Scientist: One lysine on a helix of our target, excinuclease ABC subunit C from the Parcubacteria group, touches both chains of the starting antibody Fv.

The target sequence: MWWGGGIIEIFTYIIQSLNNETFYTGISNSPSKRVTEHNRGKLSYTAVRRPWKLVYKKRHNSYGEVRKHEKLLKKKNKKYKKYLAEKWAASSVG

The starting design: VH: EVQLQESGPGLAKPSQTLSLTCSVTGSSVDDHEWNWIRKFPGNKLEYMGYIDIFEFTHYNPSLKSQISITRDTSKNHYYLQLNSVTTEDTATYYCARDIPPDNIMDVWGTGTTVTVSS VL: DIVLTQSPASLPVSLGQRATISCRASKSLDYLSIKRLHWYQQKPGQPPKPLIYLVSKLQSGVPARFSGSGSGTDFTLNIHPVEEEDAATYYCQHAYILTYTFGGGTKLEIK

Predicted complex (target, then binder):
Amino acid sequence: MWWGGGIIEIFTYIIQSLNNETFYTGISNSPSKRVTEHNRGKLSYTAVRRPWKLVYKKRHNSYGEVRKHEKLLKKKNKKYKKYLAEKWAASSVG
Amino acid sequence: EVQLQESGPGLAKPSQTLSLTCSVTGSSVDDHEWNWIRKFPGNKLEYMGYIDIFEFTHYNPSLKSQISITRDTSKNHYYLQLNSVTTEDTATYYCARDIPPDNIMDVWGTGTTVTVSS
Amino acid sequence: DIVLTQSPASLPVSLGQRATISCRASKSLDYLSIKRLHWYQQKPGQPPKPLIYLVSKLQSGVPARFSGSGSGTDFTLNIHPVEEEDAATYYCQHAYILTYTFGGGTKLEIK
Repeated sequence: MWWGGGIIEIFTYIIQSLNNETFYTGISNSPSKRVTEHNRGKLSYTAVRRPWKLVYKKRHNSYGEVRKHEKLLKKKNKKYKKYLAEKWAASSVG
Repeated sequence: EVQLQESGPGLAKPSQTLSLTCSVTGSSVDDHEWNWIRKFPGNKLEYMGYIDIFEFTHYNPSLKSQISITRDTSKNHYYLQLNSVTTEDTATYYCARDIPPDNIMDVWGTGTTVTVSS
Repeated sequence: DIVLTQSPASLPVSLGQRATISCRASKSLDYLSIKRLHWYQQKPGQPPKPLIYLVSKLQSGVPARFSGSGSGTDFTLNIHPVEEEDAATYYCQHAYILTYTFGGGTKLEIK
């Protein structure tokens, strides 16, 4: 069987600053670990708005899919990302 | 410039699974929200559900045990599957796009009528 | 869950007069920062078309004789003056996070 090699687990994710509702969009194998790294200040662009919370993630099966999806998300404005965060929170309560 | 078109069987028998396709041009089904709505005899509209940019699906609770919405981004189609239909599922079925965060359904397909009868 | 009740179900009106269509929500929408209460027009043999979004904003290409208003539980679509092409069924809709609901419809008929 040619499966049994690594299953690609890569995510687009969105985090929201708890200070001012600023959003950041990225790609990671582990969004939860990446949020922890942002909160430790490892990336200078996110360090100034700490702390951050994860407000959405989506798993993809290929790097091509995840890059396309990240590009779509980065084009979305603050109002759209706030909508996605609200939808994620509502869908997670249940 | 954005156009949606439903296609389906026209006629189904009770207990069968109803499968409908929405073909989309001018917009990508991996973006926005892509909805299904039906209109019953007597002109009542019922919201059925959507699939969004994340492949997240939301369904009307009254249909949750029967409904599935999926998409095929390579064909730029999205689909409705409704299991175990009855004569009460006789309706005109519409696909429609909405763009968050306003969520107005700004483009609709022309509709396809499905009659469920034995 | 929010239920939308439209009245009247059938509305005969003379050309040039005002038509007023009511949409009542089972719960107040005032707690929402964005009220996604929309209106659609559907003529026989056609799909629904958007008319009004976010309570009172006209969709592109919709004539100024259409207007929307309301707050709390009570929302209204007004058409003044009514023209022959306005004979249609009108639906209100509420589209809030994971909650999408249509009203029962109002059939506007020209006398």

Colleague: That is K87. Every structure and outcome here is computed, not measured. Numbering is sequential along each chain; binder residues carry VH or VL, and unprefixed residues are the target's. Each mutant is compared with the reference, the best design so far.

Scientist: If we make VL I34T and VL I97S, do we lose affinity?

Colleague: No, we are predicted to gain it. In CDR-L1, VL T34 hydrogen-bonds to E86, where isoleucine had no lasting contact. In CDR-L3, VL S97 trades packing against Y83, E86 and K87 for a backbone hydrogen bond to K87. Small polar residues may suit this charged patch, though the pose also shifts, breaking VH salt bridges to K68 and K76. This becomes the reference.

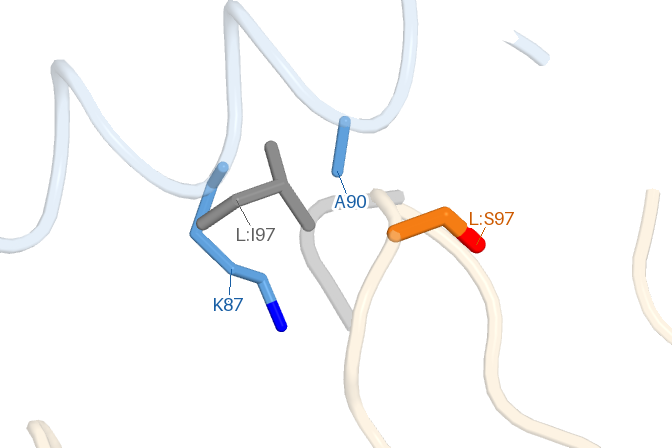
VL I97S near K87 and A90, the old binder overlaid on the new pose, with the old side chain gray, the new orange and target residues blue. In every panel, a dashed line is a polar contact in that particular model; the description keeps to bonds found in a majority of the models.

Scientist: Would VL R36Q, VL Y96F and VL S97T hurt the binder's grip?

Colleague: Yes, predicted binding weakens greatly, and no reliable pose emerges. VL R36 lies against Y83 and forms a salt bridge with E86, which neutral glutamine cannot reproduce. That is one possible cause.

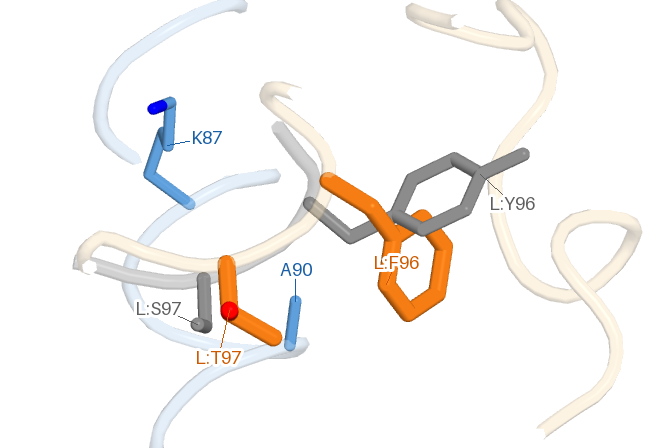
VL S97T and VL Y96F near K87 and A90.

Scientist: What happens to affinity with VH F54L, VL T34P and VL Y96H?

Colleague: Predicted affinity falls sharply, leaving the pose uncertain. VH F54, in CDR-H2, nestles among H69, L72, L73 and Y80. Leucine may underfill that largely hydrophobic patch, while proline removes the VL T34 hydroxyl.

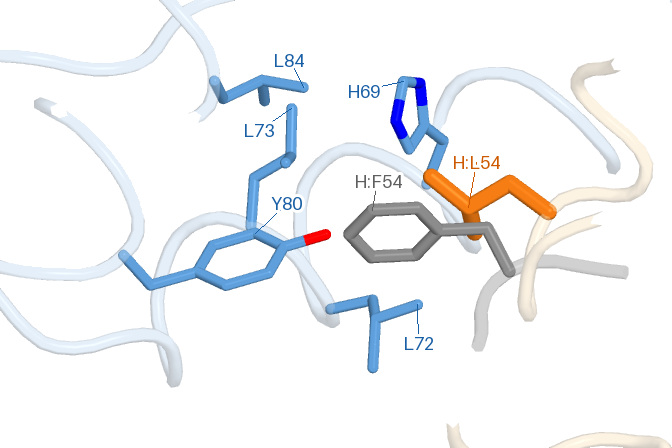
VH F54L among H69, L72, L73, Y80 and L84.

Scientist: Is complex formation favoured or disfavoured by VH F56W, VL K27Y and VL A95Q?

Colleague: Strongly disfavoured in the prediction, with no dependable placement. VH F56 rests against K58 and H69, and the VL A95 backbone bonds to K87, so larger residues might crowd either site. VL K27 only grazes G94.

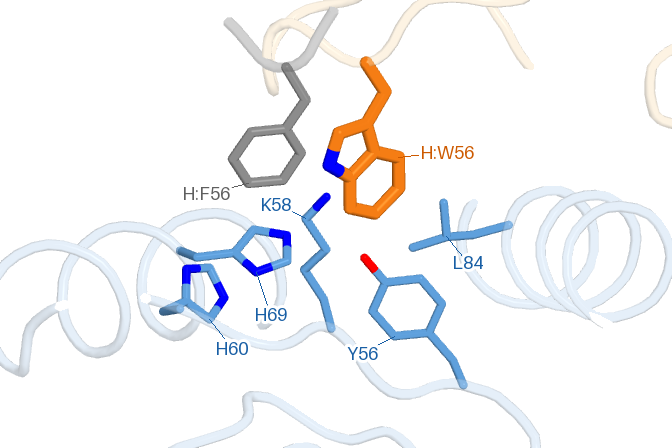
VH F56W near Y56, K58, H60 and H69.

Scientist: True or false: relative to the reference, VH N103D with VL R36Y would favour binding.

Colleague: False; predicted binding is far worse, and the pose is unresolved. VH N103, in CDR-H3, hydrogen-bonds to Y83 and K87, as aspartate could. Tyrosine, however, cannot keep the VL R36 salt bridge to E86, a plausible cost.

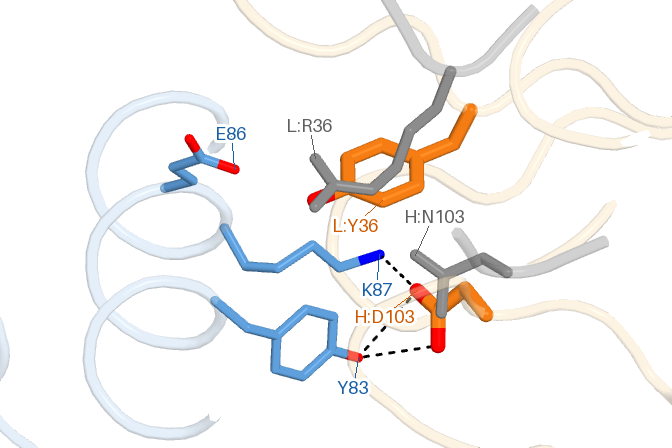
VH N103D and VL R36Y near Y83, E86 and K87.

Scientist: What do VH F54Y, VL T34F and VL Y100E do to affinity?

Colleague: They lower predicted affinity steeply. Without a trustworthy pose I can only infer why: a hydroxyl enters the hydrophobic patch, while the hydrogen bonds from VL T34 to E86 and VL Y100 to K87 are put at risk.

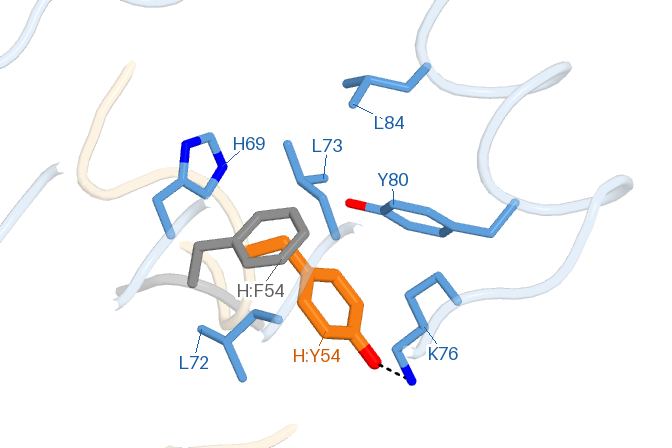
VH F54Y among H69, L72, L73 and Y80.

Scientist: If we make VH N103D, VL Y96F and VL L98Y, do we lose affinity?

Colleague: No, predicted affinity improves. VH D103 keeps the Y83 contacts and turns the K87 hydrogen bond into a salt bridge. VL Y98 covers K87 and S91 as leucine did, VL F96 stays marginal, and VL A95 loses its backbone bond. The charge pairing may explain the gain, and the result points to VL R36Y as the earlier liability. All three substitutions join the reference.

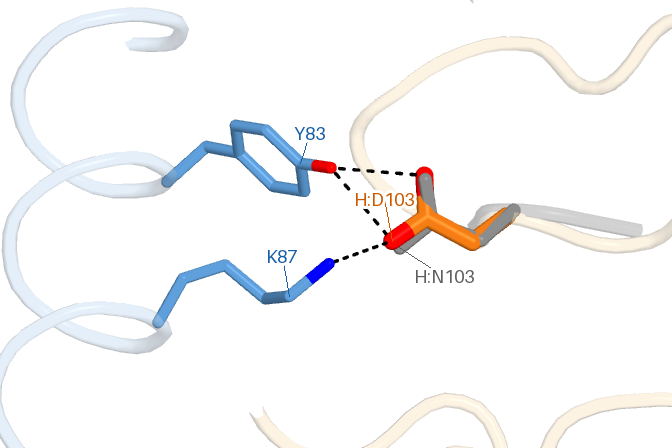
VH N103D beside Y83 and K87.

Scientist: Would VH I53Y, VL Y31V and VL A95S hurt the grip?

Colleague: No, they are expected to improve it. VH I53 touched K76 and Y80; the tyrosine lies against L72 and K76 and hydrogen-bonds to the L72 backbone. VL V31 meets V93, where tyrosine only brushed A90, and VL S95 restores the backbone bond to K87. VH D31 also regains its K76 salt bridge. The credit cannot be separated, and all three carry forward.

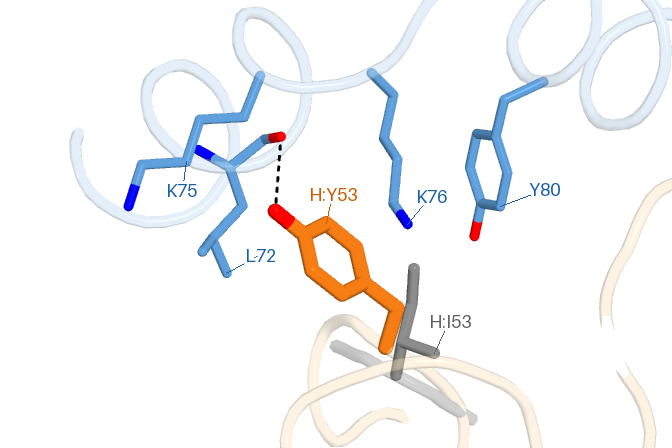
VH I53Y near L72, K75, K76 and Y80.

Scientist: What happens to affinity when VH F54Y and VL Y98L are introduced?

Colleague: Computed affinity drops heavily, with no settled pose. VL L98 served in earlier references, so suspicion falls on VH Y54, whose hydroxyl may be costly to bury beside L72, L73 and L84.

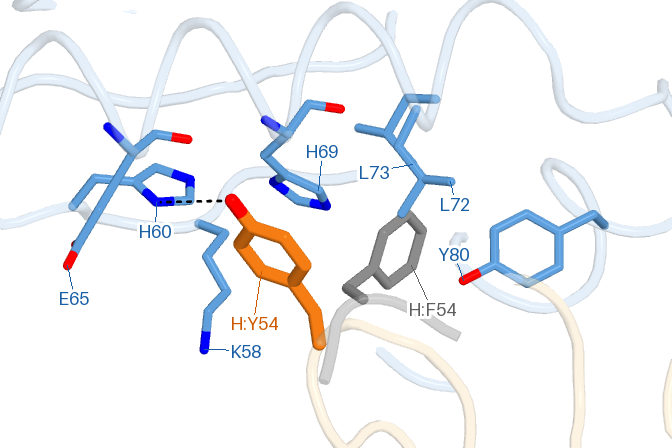
VH F54Y near H60, H69, L72 and L73.

Scientist: Is complex formation favoured by VH E33R and VL Y100R?

Colleague: It is predicted to be strongly disfavoured. VL R100 replaces a hydrogen bond to K87 with a nearby positive charge, probably repelling it. In CDR-H1, VH R33 still hydrogen-bonds to Y83 but loses glutamate's packing there.

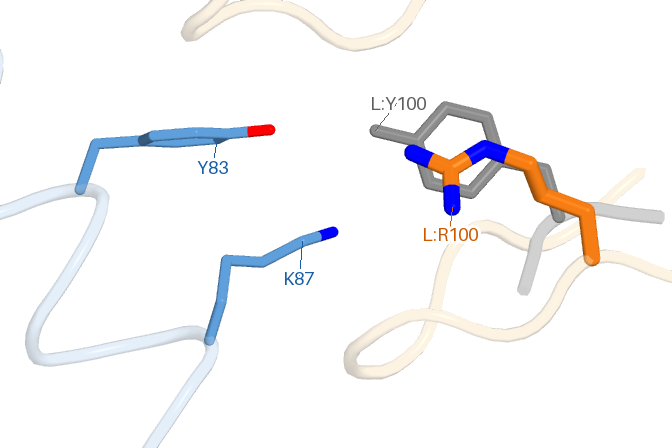
VL Y100R beside Y83 and K87.

Scientist: True or false: VH Y53F, VL K35G and VL S97I would favour binding.

Colleague: False; modelled binding is much weaker. VH F53 still touches L72 and K76 but, lacking the hydroxyl, loses the bond to the L72 backbone. VL I97 keeps contact with A90 but gives up the hydrogen bonds to K87 and S91. Either loss could matter. VL position 35 makes no persistent contact in either form.

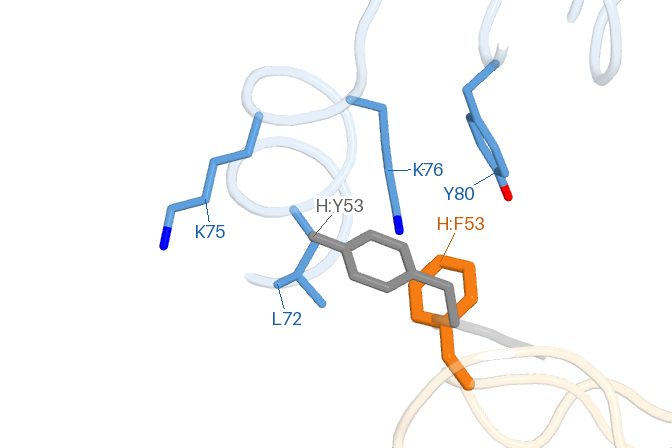
VH Y53F near L72, K75, K76 and Y80.

Scientist: What do VH F56Y and VL S97D do to affinity?

Colleague: They greatly lower predicted affinity, and the binder cannot be placed reliably. VL S97 sits against A90 and S91, where a carboxylate may fit poorly near backbone oxygens. The contacts of VH F56 with K58 and H69 do not reveal what tyrosine would do.

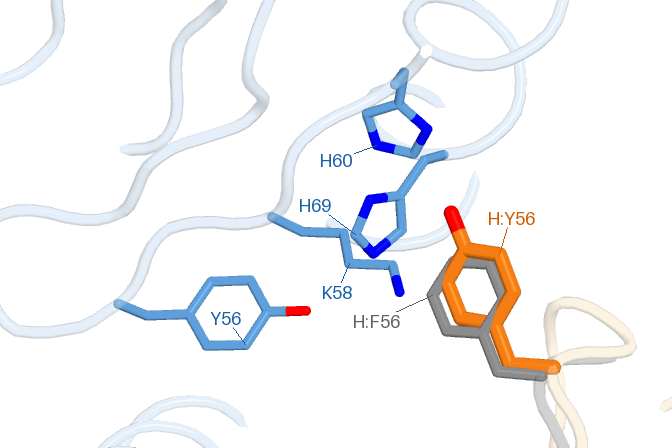
VH F56Y near K58 and H69, with the mutant overlaid on the reference pose.

Scientist: If we make VH E55Q, VL R36H and VL Y98S, do we lose affinity?

Colleague: Yes, the predicted loss is large. VH Q55 loses the salt bridge to K68, and VL H36 loses the one to E86 while still touching Y83. VL S98 only skims S91, where tyrosine covered K87 and S91. Lost charge pairing and lost packing probably both contribute.

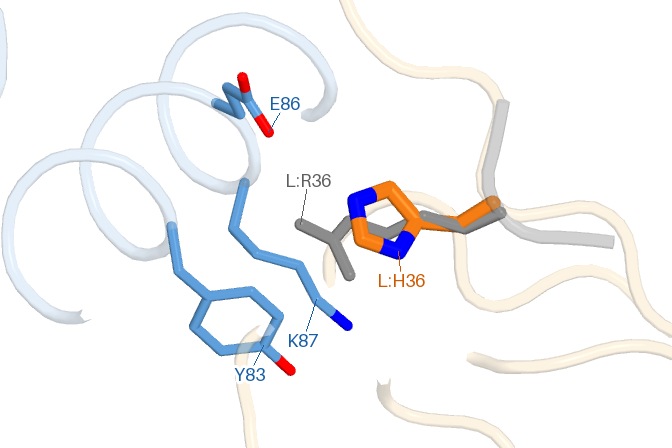
VL R36H near Y83, E86 and K87.

Scientist: Would VL L32R, VL F96Y and VL Y98V hurt the grip?

Colleague: Yes, severely in the prediction, and no clear pose remains. VL L32 leans on E86 and A89, and VL F96 now on A90. More polar replacements may suit those alanines poorly, and valine may be too short to cover K87 and S91.

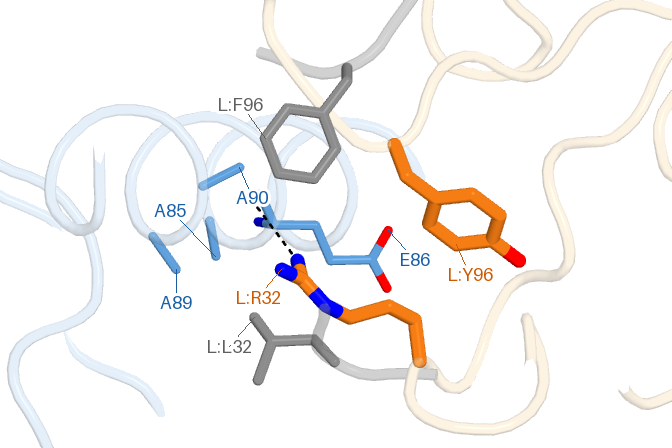
VL L32R and VL F96Y near E86, A89 and A90.

Scientist: What happens to affinity with VH D103S, VL L32Q and VL S95E?

Colleague: Expected affinity falls a long way, and the pose is doubtful. Serine cannot keep the VH D103 salt bridge to K87, and glutamine brings polarity beside A89. Glutamate at VL position 95, whose backbone bonds to K87, apparently does not compensate.

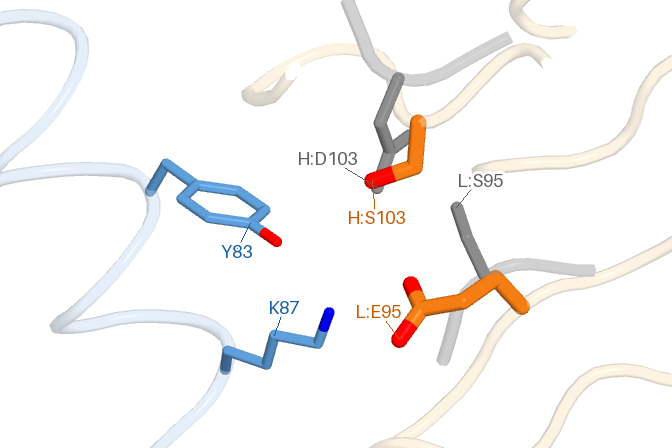
VH D103S and VL S95E beside Y83 and K87.

Scientist: Is complex formation favoured or disfavoured by VH P101M and VL S97L?

Colleague: Heavily disfavoured, as modelled, with no convincing pose. VH P101 touches Y83 and may stiffen CDR-H3, while leucine may crowd the spot where VL S97 bonds to the target backbone.

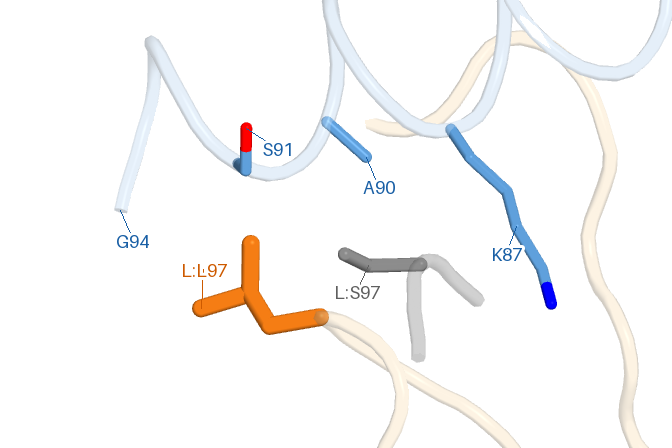
VL S97L near K87, A90, S91 and G94.

Scientist: True or false: VH P100W, VL T34H and VL Y100W would favour binding.

Colleague: False; predicted binding is far poorer, and the arrangement is uncertain. VH P100 fits against Y80 and Y83, where tryptophan may be too bulky. The VL substitutions could also disturb hydrogen bonds to E86 and K87.

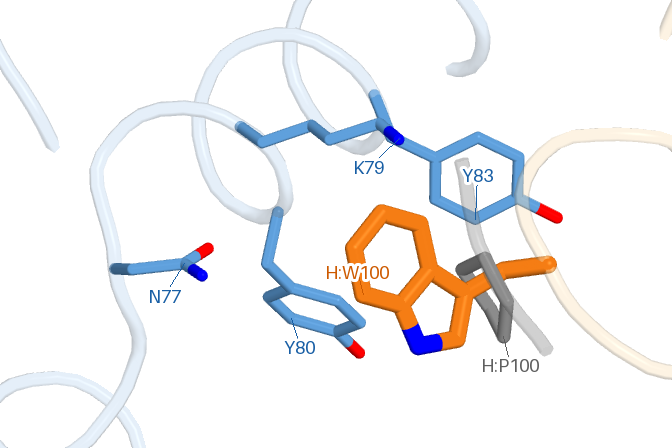
VH P100W near N77, K79, Y80 and Y83.

Scientist: Which design is best overall?

Colleague: The one carrying VH I53Y and N103D with VL Y31V, I34T, A95S, Y96F, I97S and L98Y. It is predicted to bind far better than the start, with a confidently modelled interface.

Its sequence: VH: EVQLQESGPGLAKPSQTLSLTCSVTGSSVDDHEWNWIRKFPGNKLEYMGYIDYFEFTHYNPSLKSQISITRDTSKNHYYLQLNSVTTEDTATYYCARDIPPDDIMDVWGTGTTVTVSS VL: DIVLTQSPASLPVSLGQRATISCRASKSLDVLSTKRLHWYQQKPGQPPKPLIYLVSKLQSGVPARFSGSGSGTDFTLNIHPVEEEDAATYYCQHSFSYTYTFGGGTKLEIK

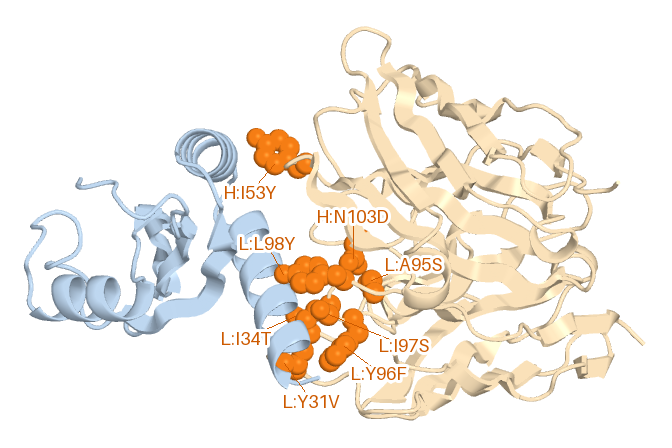
The final complex, with the target pale blue, the binder pale orange and side chains differing from the start as orange spheres.

Scientist: So what does this target want from a binder?

Colleague: The predictions favour acidic and hydrogen-bonding partners around Y83 and K87: VH E33, VH D103 and VL Y100, with small serines at VL 95 and 97 and the VL Y98 ring alongside. They favour VL R36 and VL T34 facing E86, and the acids VH D31 and VH E55 facing K76 and K68. Around L72, they favour VH F54 on the hydrophobic patch and VH Y53 reaching the backbone with its hydroxyl.

Since substitutions always come in groups, each preference is an inference. With that caution, the predictions argue against positive charge beside K87, removing salt bridges, a hydroxyl or smaller side chain at VH 54, and extra bulk at VH 56, VH 100 or VL 97.